Nanobody variants against a DUF6957 domain-containing protein

The surface this nanobody covers on its target, a DUF6957 domain-containing protein, is part oily and part polar. The target's Phe83, Trp88, Met93, Leu123, Phe127 and Phe130 offer hydrophobic side chains, Ser92, Thr105, Asn107, Thr108 and Tyr110 offer hydrogen bonds, and Asp87, Arg90 and Arg106 carry charges. All structures and binding outcomes here are computed predictions, not measurements.

Target sequence: MASVQEPDFMKGPRTPLEGLTGTSEARALAVERFPKKPYCLVRDWTIFRIEVTRDELFKCHAAGQLPMILFAHNVAEDSQGRFERGDWARSSMCTGFHDGVAFETRNTVYVLIGPGHEQLASLKDVFSLF

Starting nanobody: DVQLVESGGGLVQPGGSLRLSCAASGFTLGDYTFGWFRQAPGKEREFIGAIDWEYGITYYAVSEKGRFTISRDNSKNTLYLQMNSLRPEDTAVYYCAATDSDGRAYDLRAYDYWGQGTLVTVSS

Folding the sequences together gives this model.
Amino acid sequence: MASVQEPDFMKGPRTPLEGLTGTSEARALAVERFPKKPYCLVRDWTIFRIEVTRDELFKCHAAGQLPMILFAHNVAEDSQGRFERGDWARSSMCTGFHDGVAFETRNTVYVLIGPGHEQLASLKDVFSLF
Amino acid sequence: DVQLVESGGGLVQPGGSLRLSCAASGFTLGDYTFGWFRQAPGKEREFIGAIDWEYGITYYAVSEKGRFTISRDNSKNTLYLQMNSLRPEDTAVYYCAATDSDGRAYDLRAYDYWGQGTLVTVSS
Repeated sequence: MASVQEPDFMKGPRTPLEGLTGTSEARALAVERFPKKPYCLVRDWTIFRIEVTRDELFKCHAAGQLPMILFAHNVAEDSQGRFERGDWARSSMCTGFHDGVAFETRNTVYVLIGPGHEQLASLKDVFSLF
Repeated sequence: DVQLVESGGGLVQPGGSLRLSCAASGFTLGDYTFGWFRQAPGKEREFIGAIDWEYGITYYAVSEKGRFTISRDNSKNTLYLQMNSLRPEDTAVYYCAATDSDGRAYDLRAYDYWGQGTLVTVSS
């Protein structure tokens, strides 16, 4: 098991969230709702809400994005093999968050399985996760 | 069609500095993360660092932290790798690469576009 050690910024306040029950349900959602988009099914995940200024938020929205980035400790399945099962993943900036379970970026939909969290973080801190 | 072209490689003495450039054409740059990689003879290609173009955030392999700096110039569609305190172990072909995928930025399999590379030789 390879895991990312939690840095100090991840020890701050968290809000619990819940994803889908299992892999089969998550895959079905991805295939049905996003049939032309690569998918990544993930467990043990955190949605980082990115601390932004008013100007940064405007730029983010103008790019068709939301100031949110997903981090997951456990990839269950990646449709294109970009991640091995059990790897961790960090998304690019969100372009849509659907039904509380589908985290979409410009070329991937992440489907969230099981319990997770959301919390505030700076962009610099989130990009330091390797 | 997109293209990446590295330049600035050459011979440098140990302890010296060198700045590599990677000119990007045909890209909508804000959609991409750009990485620097290197490959020494007989070794696998290894990650140096990357920059998210839209937000300008850089990050580095732990082993390279403090000696190498990645930057970009929006007006020239060019990214740079500044290398300081060079050692003979830094001798390698250096590549820039681009991905619009969410894959892990250190994983070379995430990158769909690659330059031809530029040779850096560190020797007295």

Residues are numbered sequentially along each chain, not by an antibody scheme. Each step makes substitutions in the running best, at first the starting nanobody, and is judged against it.

1. What is the expected effect of D102Y/Y106F on binding? In the binder's CDR3 loop, Asp102 hydrogen-bonds to the target's Ser92, Thr105 and Tyr110, while Tyr106 rests against the target's Trp88 and Phe130. The pair is expected to diminish binding and is dropped. The variant cannot be placed reliably on the target. A bulky ring may fit poorly where the aspartate sat, but the two substitutions cannot be judged separately.

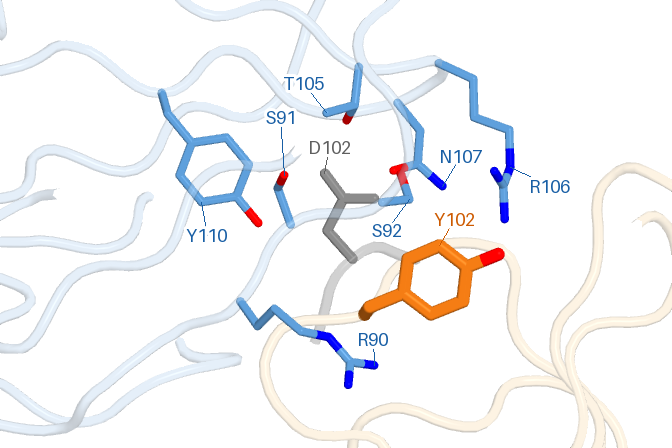
D102Y is overlaid on the earlier design's pose near target Ser92, Thr105 and Tyr110, with the old side chain gray, the new one orange and target residues blue. Only one of the repeated predictions is pictured each time, with dashes for its possible hydrogen bonds; the description keeps to bonds found in a majority of the models.

2. After D31Q/D102S, how well is the nanobody expected to bind? Its Asp31, in CDR1, grazes the target's Arg106, and its Asp102 bonds to the target's cluster of hydroxyl groups. It is predicted to bind less well, so the starting design stays. No dependable model of the complex emerges. Serine may be too short to replace aspartate and lacks its charge, though D31Q could also contribute.

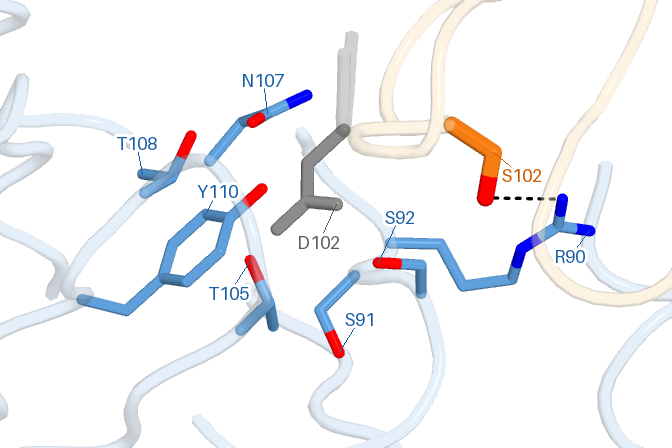
D102S is shown with target Ser92, Thr105, Thr108 and Tyr110.

3. Is the Y32E/R104V variant predicted to bind more tightly than the running best? The binder's Tyr32, in CDR1, has no lasting contact, while its Arg104, in CDR3, forms a salt bridge with target Asp87 and lies against Phe83 and Trp88. No, the prediction is looser binding, and the pair is set aside. Its position on the target is uncertain. Valine cannot form the salt bridge, a plausible cost, but Y32E may share the blame.

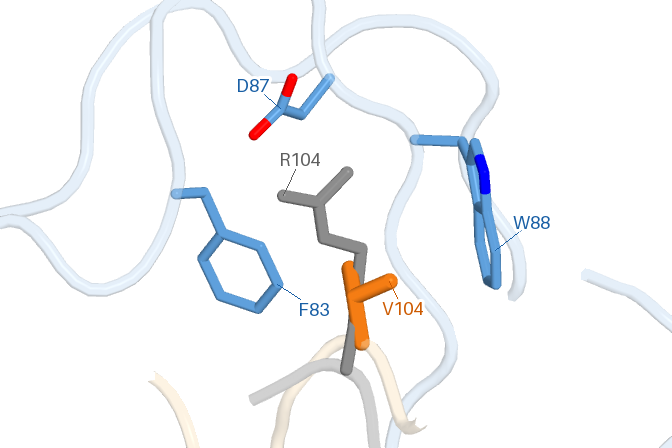
R104V is shown with target Phe83, Asp87 and Trp88.

4. With Y106G, would the binder be expected to hold the target more firmly? This removes the CDR3 ring that leans on the target's Trp88 and Phe130. Yes, the predicted hold is far firmer, and this becomes the running best. Gly106 only brushes Phe130, but the binder's framework residue Phe47 now meets that ring, and its Asp102 gains a hydrogen bond to target Thr108. The tyrosine may have kept the rest of the interface from settling into place.

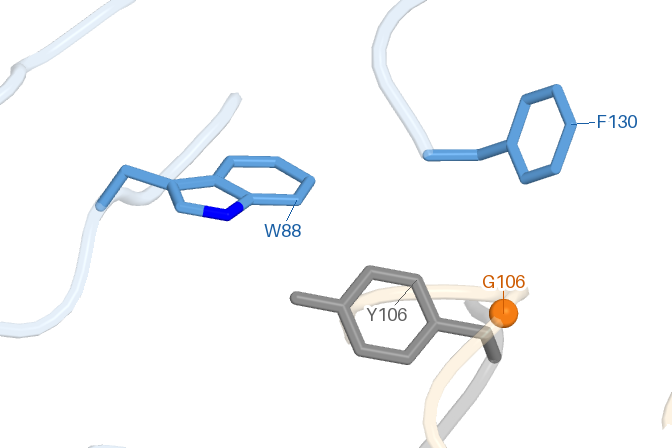
Y106G is shown with target Trp88 and Phe130.

5. Should G106Q count as a predicted gain-of-binding substitution? The binder's Gly106 makes only glancing contact with target Phe130. No, it is predicted to be neutral, and glycine stays. Gln106 lies against Phe130 and hydrogen-bonds to its backbone, and binder Asp100 gains a hydrogen bond to target Asn107. Added contacts thus need not improve a design. Since a flexible side chain fits here, the trouble with tyrosine was perhaps its rigid bulk.

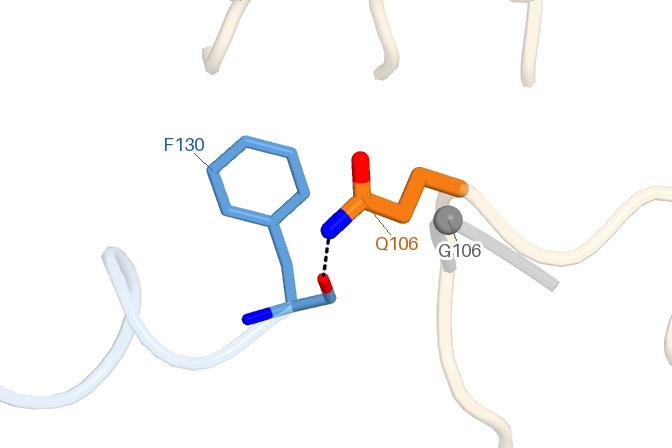
G106Q is shown with target Phe130.

6. What effect is T33D/L108V predicted to have on binding? Neither the binder's Thr33, in CDR1, nor its Leu108, in CDR3, touches the target consistently. The pair is expected to weaken binding and is not kept. Asp33 forms a salt bridge with target Arg90, binder Asp102 settles against target Ser92, and Val108 makes no regular contact. These contacts do not explain the loss.

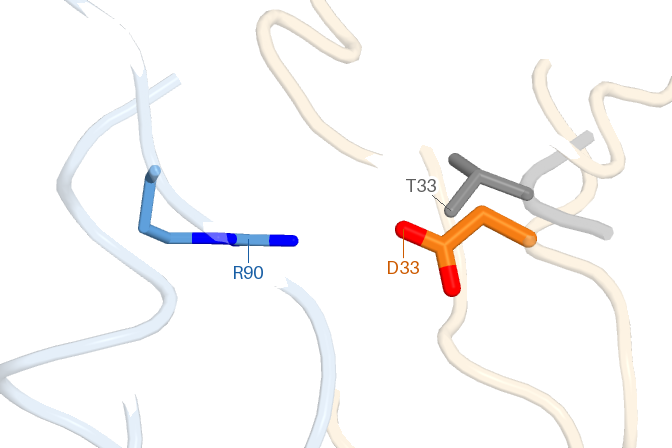
T33D is shown with target Arg90.

7. How well is the nanobody expected to bind after R104N? Its Arg104 pairs with the target's Asp87 and lies along Phe83 and Trp88. It is predicted to bind far less well, so arginine stays. Asn104 keeps only the Trp88 contact. The binder's Arg109 takes over the salt bridge and its Asp100 gains a hydrogen bond to target Asn107, yet these do not compensate. The site seems to favor arginine's combination of reach and positive charge.

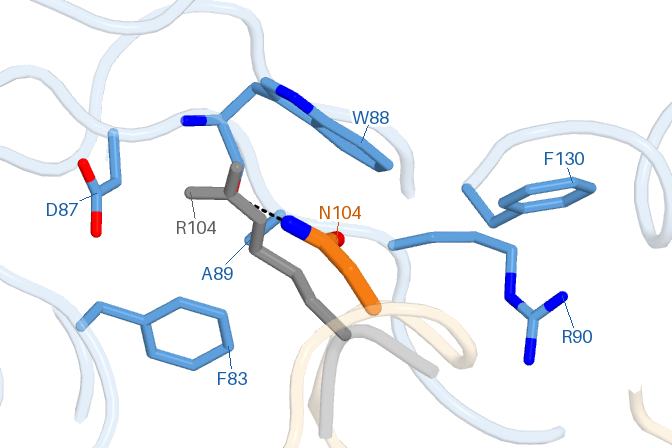
R104N is shown with target Phe83, Asp87, Trp88 and Arg90.

8. Is Y59M/G103L predicted to bind more tightly than the running best? The binder's Tyr59, in CDR2, sits against target Phe127 and Phe130, while its Gly103, in CDR3, has no stable contact. Yes, it is computed to bind far more tightly, and both substitutions are carried forward. Met59 touches the same phenylalanines, Leu103 reaches target Arg82 and Phe83, and binder Asp100 gains a hydrogen bond to target Asn107. Leucine plausibly buries more nonpolar surface, and methionine may adapt well to the rings, but neither is tested alone.

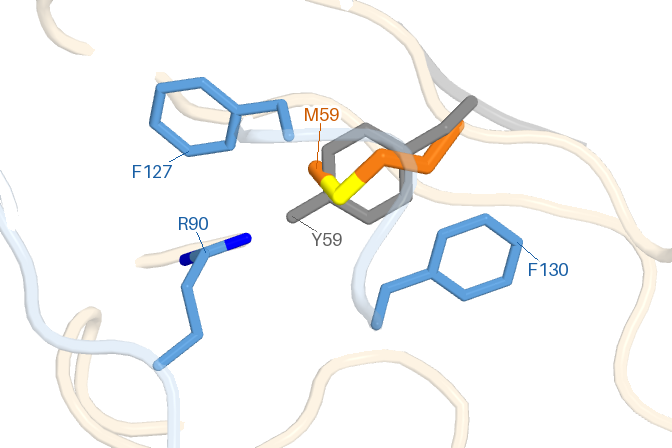
Y59M is shown with target Arg90, Phe127 and Phe130.

9. Would G30N/T99V be expected to give a firmer hold? The binder's Gly30, in CDR1, skims target Arg106, and its Thr99, in CDR3, has no regular partner on the target. Yes, the modelled hold is firmer, and both substitutions join the running best. Asn30 makes a backbone hydrogen bond to Arg106, while Val99 still lacks a partner. The gain could come from that bond, from an effect of valine on the loop's shape, or from both.

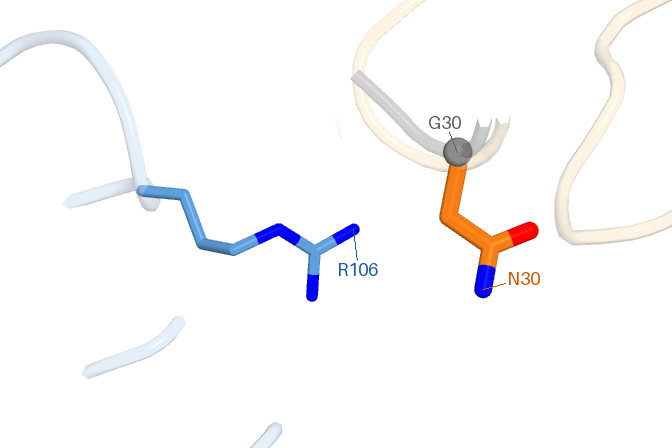
G30N is shown with target Arg106.

10. Is M59V/D102T expected to be a gain-of-binding variant? The binder's Met59 contacts target Phe127 and Phe130, and its Asp102 hydrogen-bonds to target Ser92, Thr105, Thr108 and Tyr110. No, a large loss is predicted, and it is discarded. Val59 reaches only Phe130, and Thr102 merely rests against target Ser91 and Ser92. Binder Asp100 leaves target Asn107, although binder Ser101 gains a backbone hydrogen bond to target Arg90. Losing the Asp102 network is probably costly, and the shorter valine may add to the damage.

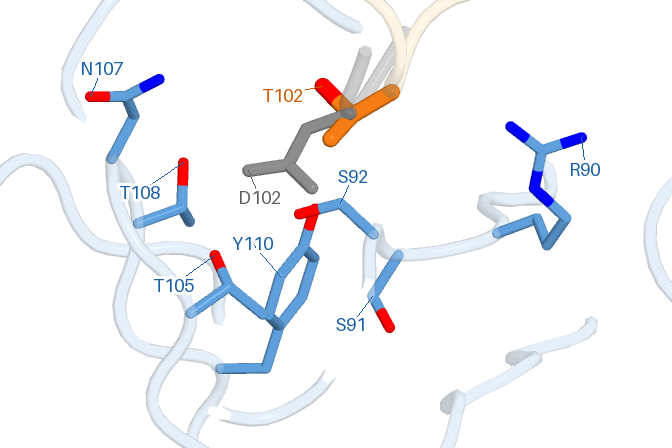
D102T is shown with target Ser91, Ser92, Thr105, Thr108 and Tyr110.

11. What is I57P expected to do to binding? The binder's Ile57, in CDR2, lies against Leu123 and Phe127 on a target helix. It is expected to have little effect, and isoleucine stays. Pro57 touches the same residues, which suggests that its compact nonpolar ring covers this patch about as well.

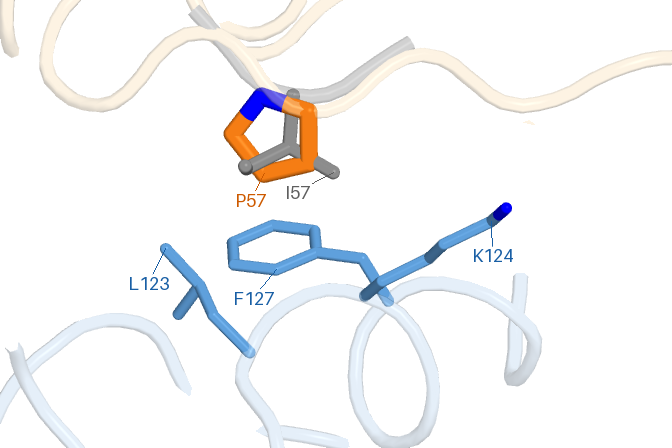
I57P is shown with target Leu123, Lys124 and Phe127.

12. After T28I/T58P, how well is the nanobody expected to bind? Its Thr28, in CDR1, and Thr58, in CDR2, make no sustained contact with the target. It is predicted to bind about as well as before, and the running best is unchanged. Neither new side chain engages the target, which probably accounts for the tolerance.

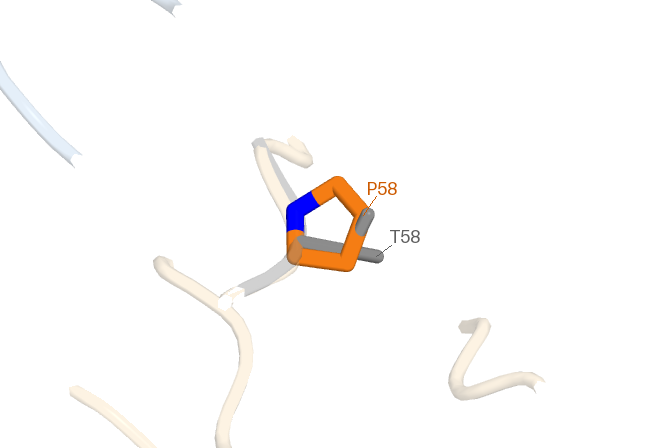
T58P is shown, with no target residue near enough to draw.

13. Is N30E/I57M predicted to bind more tightly than the running best? The binder's Asn30 has a backbone hydrogen bond to target Arg106, and its Ile57 covers target Leu123 and Phe127. No, predicted binding is about as tight, and the pair is not adopted. Glu30 only grazes Arg106, while Met57 keeps the helix contacts and adds target Lys124. Either both changes matter little, or a loss and a gain cancel.

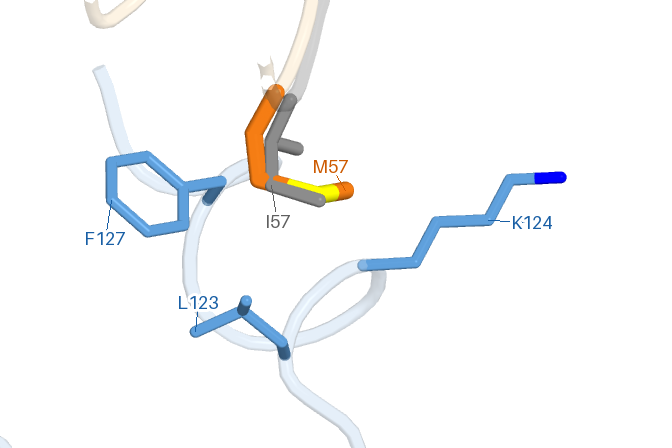
I57M is shown with target Leu123, Lys124 and Phe127.

14. With A105Y/G106K, would the binder be expected to grip more firmly? Its Ala105 and Gly106, both in CDR3, lightly touch target Phe130. No, the computed grip is less firm, and the small residues stay. Tyr105 lies on Phe130 and hydrogen-bonds to the backbone of target Phe127 and Ser128, while Lys106 brushes target Leu129. However, the binder's Phe47 and Met59 both lose Phe130. As in step 4, bulk here seems to displace more useful contacts, though either substitution could be responsible.

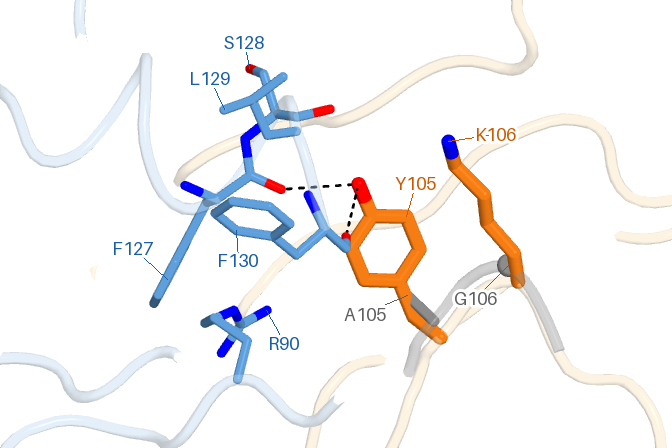
A105Y/G106K is shown with target Phe127, Ser128, Leu129 and Phe130.

15. Should D100E/D102T be considered a predicted gain-of-binding variant? In the binder's CDR3, Asp100 hydrogen-bonds to target Asn107, and Asp102 to the target's hydroxyl cluster. No, it is predicted to lose binding heavily and is dropped. Glu100 just reaches target Arg82, Thr102 makes only faint contacts, and binder Arg104 sits less snugly against target Asp87. New hydrogen bonds, from binder Asp31 to target Asn107 and from binder Ser101 to target Arg90, do not compensate. The large loss in step 10 also involves D102T, which points to that substitution without isolating it.

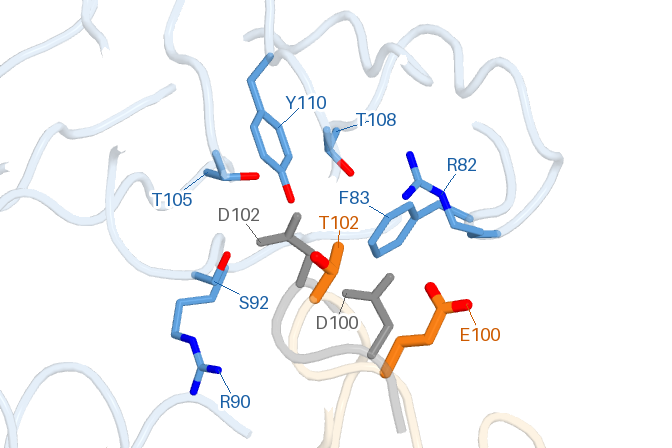
D100E/D102T is shown with target Arg82, Phe83, Arg90, Ser92 and Tyr110.

16. What is the expected effect of N30E/D100Y? The binder's Asn30 makes a backbone hydrogen bond to target Arg106, and its Asp100 bonds to target Asn107. The pair is expected to diminish binding and is set aside. Glu30 scarcely meets Arg106, and Tyr100 leans on Asn107 without a hydrogen bond. Binder Asp102 loses its bond to target Thr108 and binder Arg104 its close fit with target Asp87, while the Ser101 bond to target Arg90 reappears. Since N30E is tolerated in step 13, albeit with another partner, the bulky tyrosine is the likelier cause.

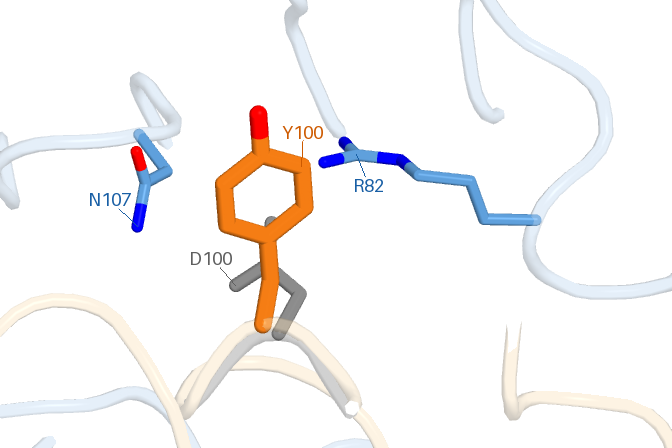
D100Y is shown with target Arg82 and Asn107.

17. How well is the nanobody expected to bind after D31K? In the running best, its Asp31 forms a salt bridge with target Arg106. It is predicted to bind about as well as before, and aspartate stays. Lys31 lies along target Arg106 and Asn107, with a backbone hydrogen bond to the latter. Binder Ser101 gains hydrogen bonds to target Ser92 and Asn107, while binder Arg104 fits less closely against target Asp87. The new contacts may offset the lost salt bridge, or that bridge may be worth little.

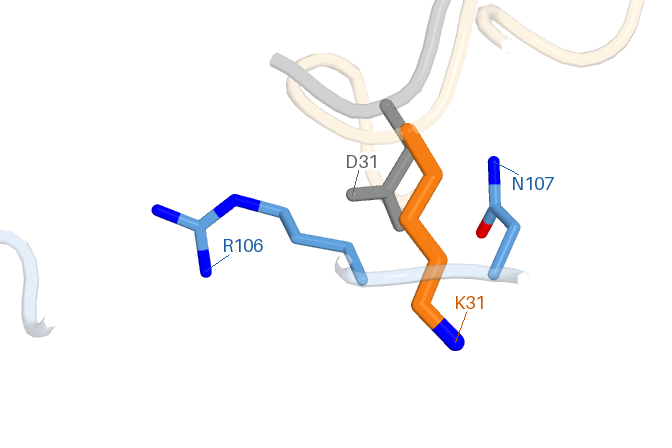
D31K is shown with target Arg106 and Asn107.

The best design overall comes from step 9. It carries G30N/Y59M/T99V/G103L/Y106G and is predicted to bind far better than the starting nanobody, with a confidently modelled interface.

Final sequence: DVQLVESGGGLVQPGGSLRLSCAASGFTLNDYTFGWFRQAPGKEREFIGAIDWEYGITMYAVSEKGRFTISRDNSKNTLYLQMNSLRPEDTAVYYCAAVDSDLRAGDLRAYDYWGQGTLVTVSS

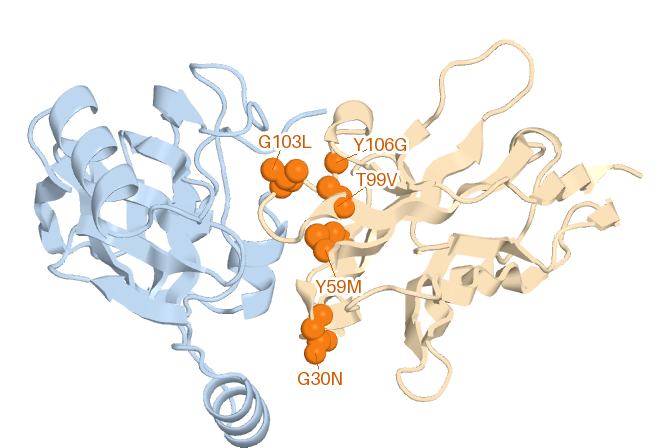
The whole final complex is shown with the target pale blue, the binder pale orange and the side chains that differ from the start as orange spheres.

The predictions favor a binder anchored through CDR3. Its Asp102 offers a carboxylate to the target's Ser92, Thr105, Thr108 and Tyr110, and every variant replacing it fares worse, though each carries a second substitution. The binder's Arg104 supplies a long, positive side chain for target Asp87 and Trp88, and its Asp100 a short hydrogen-bonding one for target Asn107.

Around this polar core, the predictions favor nonpolar cover: binder Leu103 on target Arg82 and Phe83, binder Met59 on target Phe127 and Phe130, and binder Phe47 on Phe130. Leu103 and Met59 are supported only as a pair, as are the binder's Asn30 and Val99. There is latitude at binder position 57, where isoleucine, proline and apparently methionine all serve, and at position 31, which accepts either charge.

The predictions argue against shortening the binder's Arg104, replacing its Asp102 or enlarging its Asp100. They also disfavor tyrosine at binder position 106, and perhaps at 105. Glycine or a flexible glutamine at 106 does better, probably by leaving room for the rest of the nanobody to close on the target's Phe130.